# Antibody mutations at an arginine-rich site of a DUF2147 protein

An arginine on a target loop, flanked by more arginines on neighbouring strands, marked this site on the DUF2147 domain-containing protein from an unclassified Pedobacter. The binder was an antibody Fv. All structures and binding effects described here came from computation, not measurement.

Target: MKAFVICFIILTTSTYSAFSQKEDAILGKWISSRETEKIEIYKKDNKFFGKLIWLKDSVDNDQKPLKDIHNPDGSLKGRSLIGIDILKNLSYGRRNIWRGGTSYDTKSGRSYNCQVALPDSSSLNVRKFFGLAIMGRTENWKRLSD

Starting Fv: VH: QVQLQESGPGLVKPSETLSLTCTVSGGSISSGNSLWGWIRQPPGKGLEWIGSIYRSGTTFYNPSLKSRVTISVDTSKNQFSLKMNSMTAADTAVYYCARQEVFTVGGPDSEDTLGFDYWGQGTLVTVSS VL: QSALTQPPSVSGAPGQRVAISCTGSSANSLELYPVHWYQQLPRTAPKLLIYGDSNRPSGVPDRFSGSQSGTSASLVITGLQPEDEADYFCQSYDPFTNTSVFGTGTKVTVL

The two are predicted to dock like this:
Amino acid sequence: MKAFVICFIILTTSTYSAFSQKEDAILGKWISSRETEKIEIYKKDNKFFGKLIWLKDSVDNDQKPLKDIHNPDGSLKGRSLIGIDILKNLSYGRRNIWRGGTSYDTKSGRSYNCQVALPDSSSLNVRKFFGLAIMGRTENWKRLSD
Amino acid sequence: QVQLQESGPGLVKPSETLSLTCTVSGGSISSGNSLWGWIRQPPGKGLEWIGSIYRSGTTFYNPSLKSRVTISVDTSKNQFSLKMNSMTAADTAVYYCARQEVFTVGGPDSEDTLGFDYWGQGTLVTVSS
Amino acid sequence: QSALTQPPSVSGAPGQRVAISCTGSSANSLELYPVHWYQQLPRTAPKLLIYGDSNRPSGVPDRFSGSQSGTSASLVITGLQPEDEADYFCQSYDPFTNTSVFGTGTKVTVL
């Protein structure tokens, strides 16, 4: 009698844990379609971020690491590009779209509103826009196998 | 109420360019966030979106038609236009202009979508020698 | 070209219920974006009937309803009337490609 109650409680807690994993599908490492950048998408405080982990051209003409020289915040211009978050504050929502985030373009120093979708398990569509998403531009990224 | 009216020739010879104009009344192309679209319907068949234009002149086209379509806007006349090159018999259809309105769906995690809330009467364009 | 498939026809007697499906295609069989529905009466322009899956514009009777579940959307007509005999089209907008796609269309016949 008592053993069946324990097994039932364990089984019910297991099923609840599995239900919450859909939002985590964008986690991992991705490469841009032009193969010039790699990011790692990670989760923090129930939001999703994309850290720049690799650049094809990681150094300037003097063989020094590229810096965030176009950042509008002068106190940030001296930081290395590798390691910064270029995607920030994405929230999982309806239709398997992550919304409400921003994307930082290191070449222009501009930040865009951002939405992200997975058309399949290995492809990531990153939509960058001002104002309405319908006026934006989509970039496709490919998942990297570790 | 927003009203749209198509104008242009009803007959086009093969290989020639279709040119249609849509005149908007009861609303302004230069204000708001609506787009302005062209849709066609071959006789007895379904609807095909051709393309849409925003007040800035930014255009979006059906990929299957993009190579031969140009949509333009003249905000001072409250008009937008369609040009379609290299017309063939397969392009015979009723051509509609329509307002493509932005709808926001849902609550705090809302999303924007586009739908066509006002349509012109349509104009039949026949491609024949 | 449409990536949204609808049955070619449905029929019902006056007062009955009919349903029209709108289903995404293979490569685009992911969860549908919001679906809009249009009614096209004979020899007239289409009219927006439902927007954003389930919202009725002012003036559309409440016997028309819409819903979406996964890769499929549905338009339901209850209390079917002779004037509901028309063609019905679904439409979606892909915000990642800026493309609008109409469904293949459904003729509703009132018997």

Residues were numbered sequentially along each chain, not by an antibody scheme. At the start, that arginine, target Arg95, formed salt bridges with heavy-chain Glu111 and light-chain Asp53 and a hydrogen bond with light-chain Gln68. Each mutant was built on and compared with the baseline, the best design up to that point.

## Light-chain Tyr33Leu

Tyr33Leu had essentially no effect on predicted binding, and the baseline stood. The CDR-L1 tyrosine had rested against target Ile97, whereas leucine only grazed target Arg137 in a shifted pose. The aromatic contact therefore appeared dispensable.

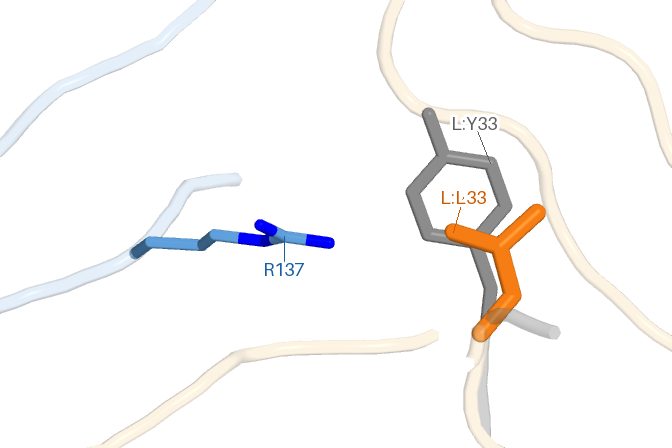
Light-chain Tyr33Leu near target Arg137, with the old side chain gray, the new one orange and the target blue. Here and below, any dashes link polar atoms that lie close in one sampled model; only those that persist from model to model count as bonds in the text.

## Heavy-chain Asp109Gln/light-chain Tyr93Asn

What Asp109Gln/Tyr93Asn produced was weaker predicted binding. Asp109 in CDR-H3 had skimmed target Gly93, Arg94 and Arg99, and Tyr93 in CDR-L3 had leaned on target Ile134. The mutant could not be placed reliably. Losing either the negative charge near the arginines or the ring over the isoleucine could have been responsible.

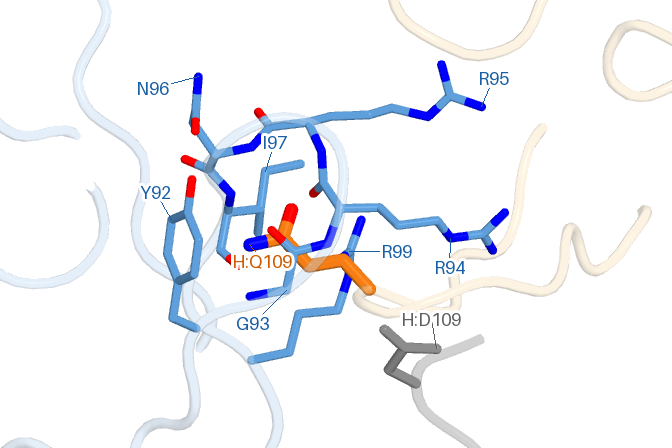
Heavy-chain Asp109Gln near target Gly93, Arg94 and Arg99.

## Heavy-chain Asp109Trp

Incorporating Asp109Trp reduced the predicted affinity and left the binding mode uncertain. Although aspartate had made only glancing contact, its small size and negative charge probably suited the surroundings of target Arg94 and Arg99 better than a bulky, neutral indole.

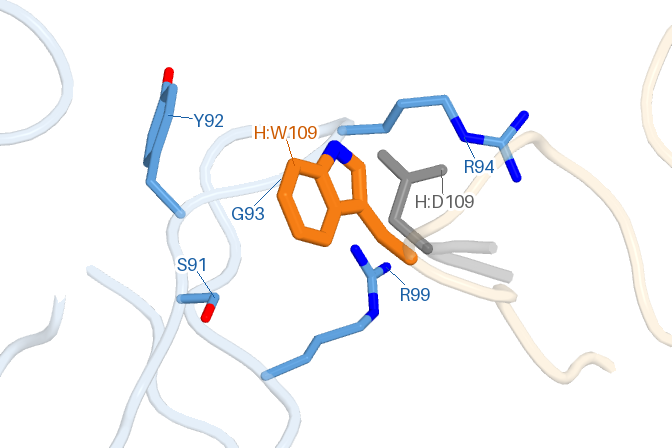
Heavy-chain Asp109Trp beside target Gly93, Arg94 and Arg99.

## Heavy-chain Val102Trp/light-chain Tyr33Gln

Val102Trp/Tyr33Gln weakened binding in the model. Val102 in CDR-H3 had just reached target Ile134, and Tyr33 had covered target Ile97; with both replaced, no dependable complex emerged. Tryptophan may have been too large for the valine's place, but the glutamine's effect was not separated out.

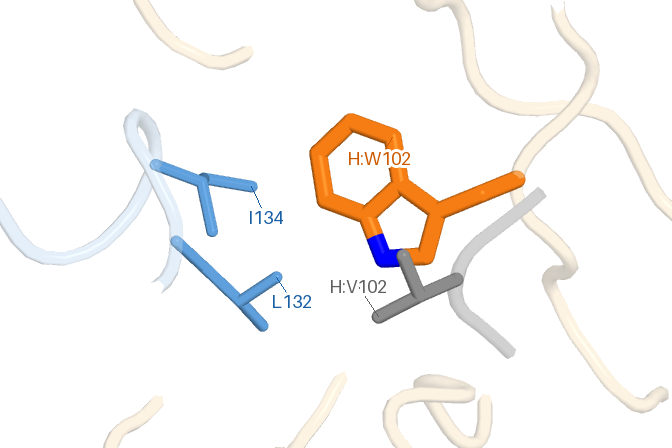
Heavy-chain Val102Trp near target Leu132 and Ile134.

## Light-chain Pro34Asp

The result of Pro34Asp was weaker computed binding, with no settled pose. The CDR-L1 proline had lain against target Arg95. An acid might have seemed a natural partner, but Arg95 already had acidic partners, and another could have crowded like charges together while removing a nonpolar contact.

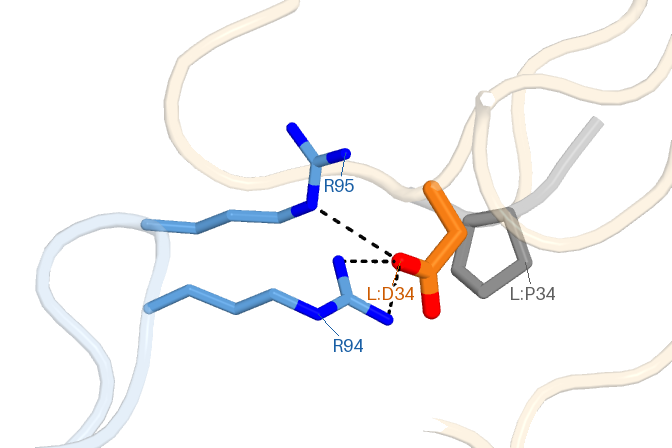
Light-chain Pro34Asp beside target Arg94 and Arg95.

## Heavy-chain Phe60Arg

Incorporating Phe60Arg boosted the predicted affinity, and this mutant became the baseline. The CDR-H2 phenylalanine had scarcely reached target Ile134. Arginine sat near target Arg127, a normally repulsive pairing that did not explain the gain. The pose also shifted, and heavy-chain Asp109 acquired a backbone hydrogen bond with target Arg94, so the benefit may have been indirect.

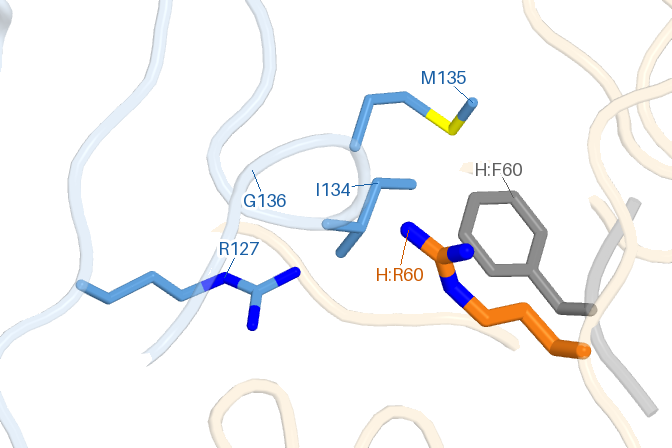
Heavy-chain Phe60Arg near target Arg127, Ile134 and Met135.

## Heavy-chain Gly106Val/Asp109Ser

Gly106Val/Asp109Ser was predicted to weaken binding. In CDR-H3, Gly106 had brushed target Arg94, while Asp109 had made its backbone hydrogen bond there and pressed against target Arg99. The mutant's placement was unreliable. Valine may have restricted the loop, or serine may have lacked a useful charge; every mutant without Asp109 had fared worse.

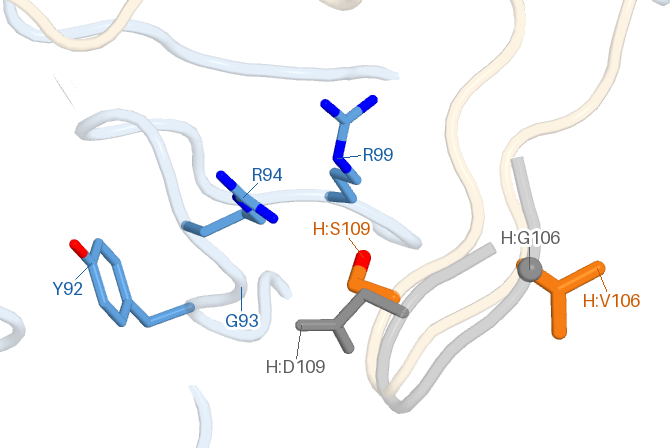
Heavy-chain Gly106Val/Asp109Ser near target Gly93, Arg94 and Arg99.

## Heavy-chain Ser110Ala

What Ser110Ala yielded was practically unaltered predicted binding, and it was not kept. The CDR-H3 serine had no persistent target contact, and alanine only grazed target Arg99. The backbone hydrogen bond between heavy-chain Asp109 and target Arg94 disappeared, suggesting that it had contributed little.

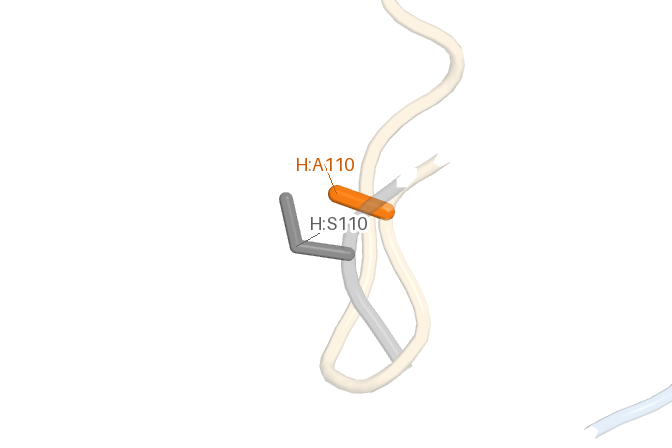
Heavy-chain Ser110Ala, with no target residue close enough to be drawn.

## Light-chain Pro34Val/Pro95Leu

Incorporating Pro34Val/Pro95Leu greatly boosted the predicted affinity, and both mutations entered the baseline. Val34 touched target Arg95 more lightly than proline had. In CDR-L3, Leu95 kept the proline's backbone hydrogen bond with target Arg127 and added packing against Arg127, Ala133 and Ile134. Elsewhere, heavy-chain Glu111 gained a salt bridge with target Arg94, and heavy-chain Asp112 met target Ile134. Leucine's fuller cover of a largely nonpolar patch was a plausible cause, although neither mutation was tested alone.

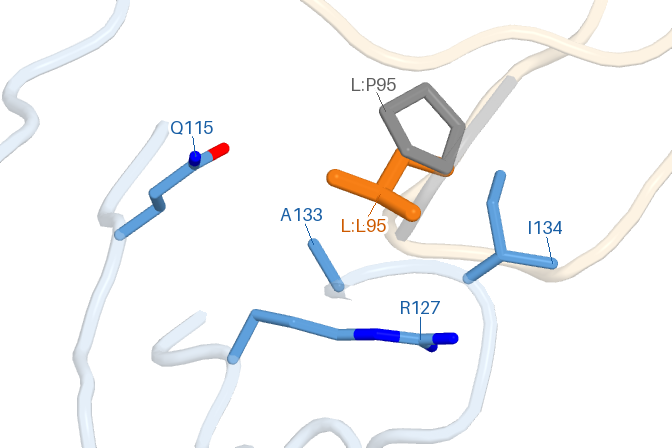
Light-chain Pro95Leu among target Gln115, Arg127, Ala133 and Ile134.

## Heavy-chain Asn33His/light-chain Asn98Trp

Asn33His/Asn98Trp severely weakened modelled binding. Asn33 in CDR-H1 had rested on target Leu132, and Asn98 in CDR-L3 had hydrogen-bonded to target Arg127. No trustworthy arrangement was found for the mutant. Both replacements were larger, and tryptophan lacked a side-chain acceptor for the arginine, so crowding or a lost bond could have contributed.

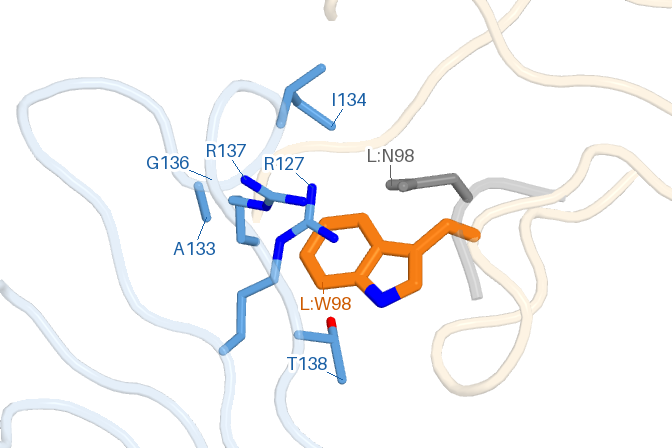
Light-chain Asn98Trp near target Arg127, Ile134 and Thr138.

## Heavy-chain Tyr54Lys/Val102Ile

What Tyr54Lys/Val102Ile produced was much weaker predicted binding. Tyr54 in CDR-H2 had packed against target Met135, which lysine hardly reached. Ile102 retained the valine's contact with target Ile134 and added Met135. Light-chain Glu31 gained a hydrogen bond to the backbone of target Asn96, but heavy-chain Asn33 left target Leu132 and light-chain Leu95 left target Ala133. Putting a charge in place of a ring beside methionine seemed the likelier cost, though it was not isolated.

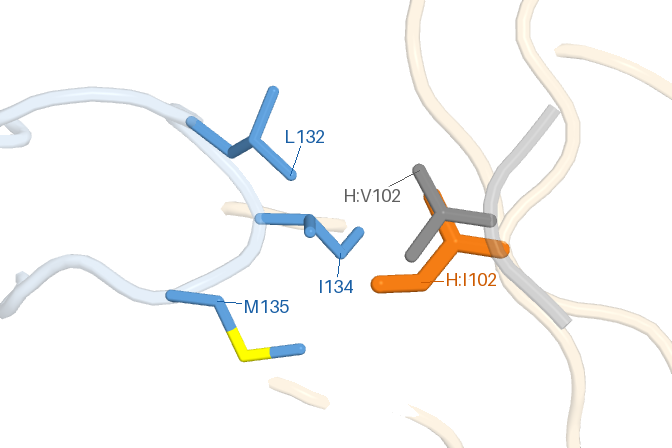
Heavy-chain Val102Ile beside target Leu132, Ile134 and Met135.

## Light-chain Phe96Gly

Incorporating Phe96Gly sharply reduced the computed affinity. This CDR-L3 ring had nestled among target Ile97, Gln115, Val116, Ala117, Asn125, Arg127 and Thr138, with a backbone hydrogen bond to Thr138. Glycine kept only faint contact with Asn125 and Thr138. Light-chain Leu95 also lost target Ala133, and new contacts elsewhere, including heavy-chain Leu35 on target Met135, did not compensate. The ring appeared to anchor the Fv on the target's strands.

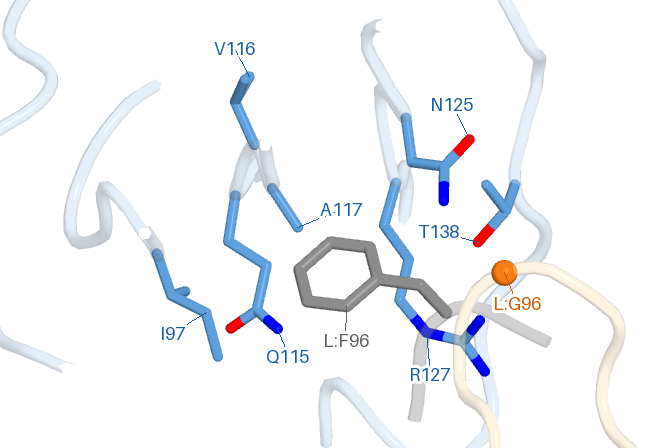
Light-chain Phe96Gly among target Ile97, Gln115, Ala117, Arg127 and Thr138.

## Light-chain Tyr93Ile/Phe96Tyr

Tyr93Ile/Phe96Tyr weakened predicted binding markedly, and the complex became ill defined. Tyr93 had covered target Ile134, and Phe96 had occupied its site on the strands. The added hydroxyl may not have fitted there, or isoleucine may have been a poor substitute for the flat ring at position 93. The pair could not distinguish these possibilities.

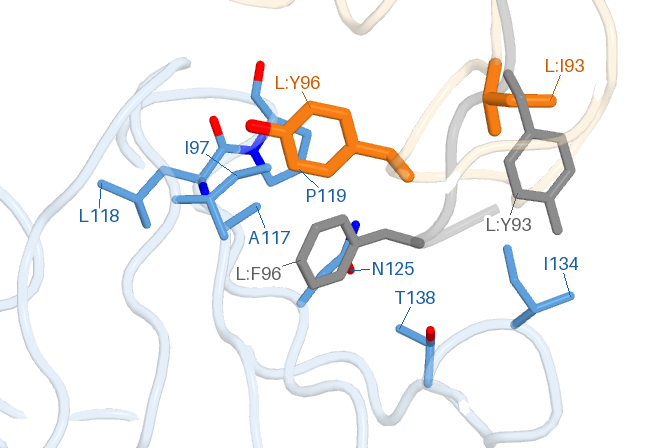
Light-chain Tyr93Ile/Phe96Tyr near target Ile97, Ala117, Asn125, Ile134 and Thr138.

## Light-chain Leu95Glu

The outcome of Leu95Glu was far weaker computed binding, without a credible pose. Leucine had packed against target Arg127, Ala133 and Ile134 while its backbone bonded to Arg127. Glutamate could in principle have paired with that arginine, but burying a carboxylate beside alanine and isoleucine was probably too costly.

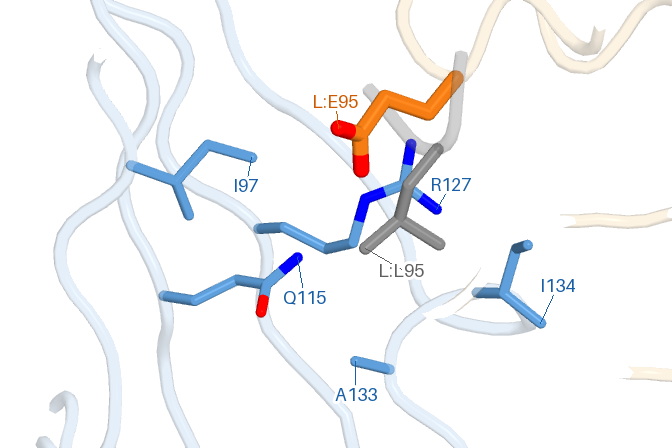
Light-chain Leu95Glu beside target Arg127, Ala133 and Ile134.

## Light-chain Glu31Gln/Phe96Leu

Incorporating Glu31Gln/Phe96Leu cut the predicted affinity steeply. In CDR-L1, Glu31 had lain against target Arg95, which glutamine merely skimmed. Of the phenylalanine's broad footprint, Leu96 kept only packing on target Thr138, and neighbouring Leu95 lost target Ala133 and Ile134. Given the glycine result, the missing ring was the likelier cause, suggesting that hydrophobicity alone was insufficient there.

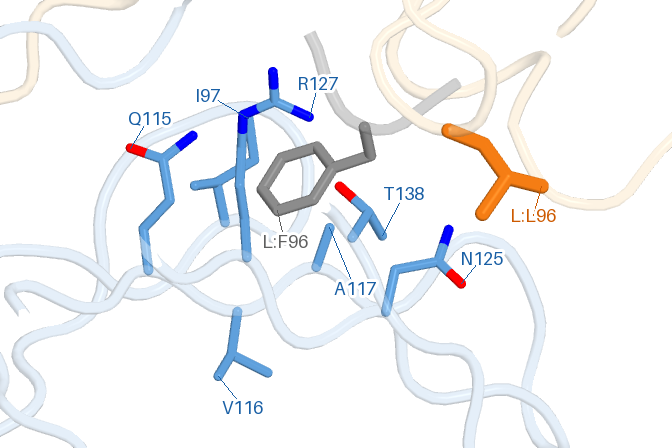
Light-chain Phe96Leu among target Ile97, Ala117, Arg127 and Thr138.

## Light-chain Glu31Leu

Glu31Leu had no appreciable effect on modelled binding and was not carried forward. Leucine packed against target Arg95, as glutamate had, and also reached target Asn96. The charge thus seemed unnecessary in this baseline, which pointed further to Phe96Leu as the source of the previous loss.

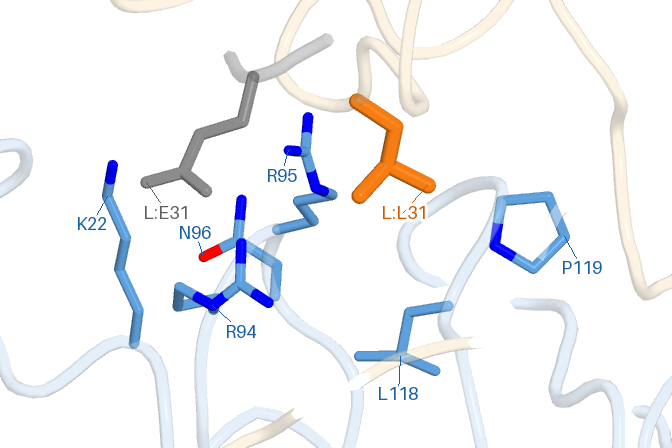
Light-chain Glu31Leu near target Lys22, Arg95 and Asn96.

## Light-chain Leu32Gln/Tyr33Ser

What Leu32Gln/Tyr33Ser produced was tighter predicted binding, making it the new baseline. Leu32 had formed a backbone hydrogen bond with target Arg95, and Tyr33 had rested on target Ile97. In the mutant these roles were exchanged: Ser33 made the backbone bond, while Gln32 packed against target Ile97 and Ala117 and hydrogen-bonded to the backbone of target Leu118. Light-chain Glu31 traded packing on target Arg95 for a hydrogen bond to Asn96, and heavy-chain Asp112 let go of target Ile134. The small serine may have made room for glutamine, but the gain belonged to the pair.

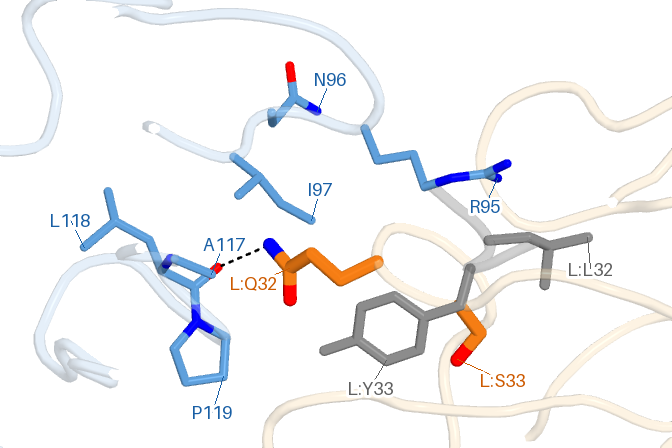
Light-chain Leu32Gln/Tyr33Ser near target Arg95, Ile97, Ala117 and Leu118.

## What the predictions favored at this site

The best design combined heavy-chain Phe60Arg with light-chain Leu32Gln/Tyr33Ser/Pro34Val/Pro95Leu. It was predicted to bind far better than the starting Fv, and its interface was modelled with confidence.

Final Fv: VH: QVQLQESGPGLVKPSETLSLTCTVSGGSISSGNSLWGWIRQPPGKGLEWIGSIYRSGTTRYNPSLKSRVTISVDTSKNQFSLKMNSMTAADTAVYYCARQEVFTVGGPDSEDTLGFDYWGQGTLVTVSS VL: QSALTQPPSVSGAPGQRVAISCTGSSANSLEQSVVHWYQQLPRTAPKLLIYGDSNRPSGVPDRFSGSQSGTSASLVITGLQPEDEADYFCQSYDLFTNTSVFGTGTKVTVL

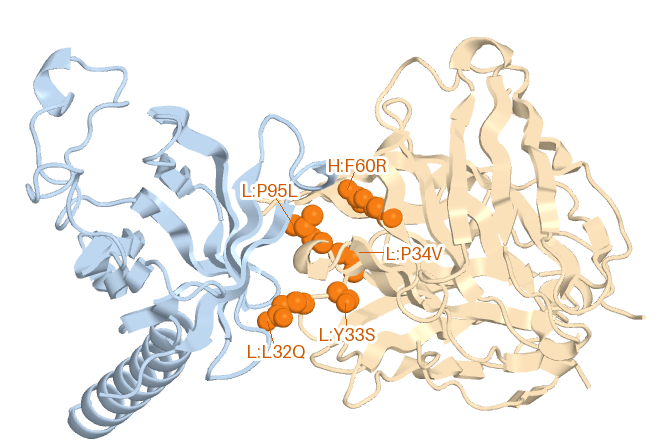
The final complex, with the target pale blue, the Fv pale orange and the side chains that differ from the start as orange spheres.

The predictions favored an interface built around light-chain CDR-L3: phenylalanine at 96 against the target's strands, and leucine at 95 across target Arg127, Ala133 and Ile134. Light-chain Tyr93 and heavy-chain Tyr54, Val102 and Leu114 covered the nonpolar stretch from target Leu132 to Met135, and light-chain Asn98 accepted a hydrogen bond from target Arg127. Evidence for these supporting residues came only from paired mutations or contacts. Arginine was preferred to phenylalanine at heavy-chain 60, where it finally bonded to the backbone of target Ile134 despite the like charge nearby.

At the arginine cluster, the models favored keeping the existing acids: heavy-chain Glu111 paired with target Arg94, Arg95 and Arg99, heavy-chain Asp109 lay beside Arg94, and light-chain Asp53 paired with Arg95. CDR-L1 did best with glutamine at 32, a small serine at 33 and an uncharged residue at 34.

The predictions disfavored shrinking light-chain Phe96, putting tryptophan at heavy-chain 109, and adding acids at light-chain 34 or 95. Even on this arginine-rich target, a nearby positive charge did not make a carboxylate a good replacement for a nonpolar contact.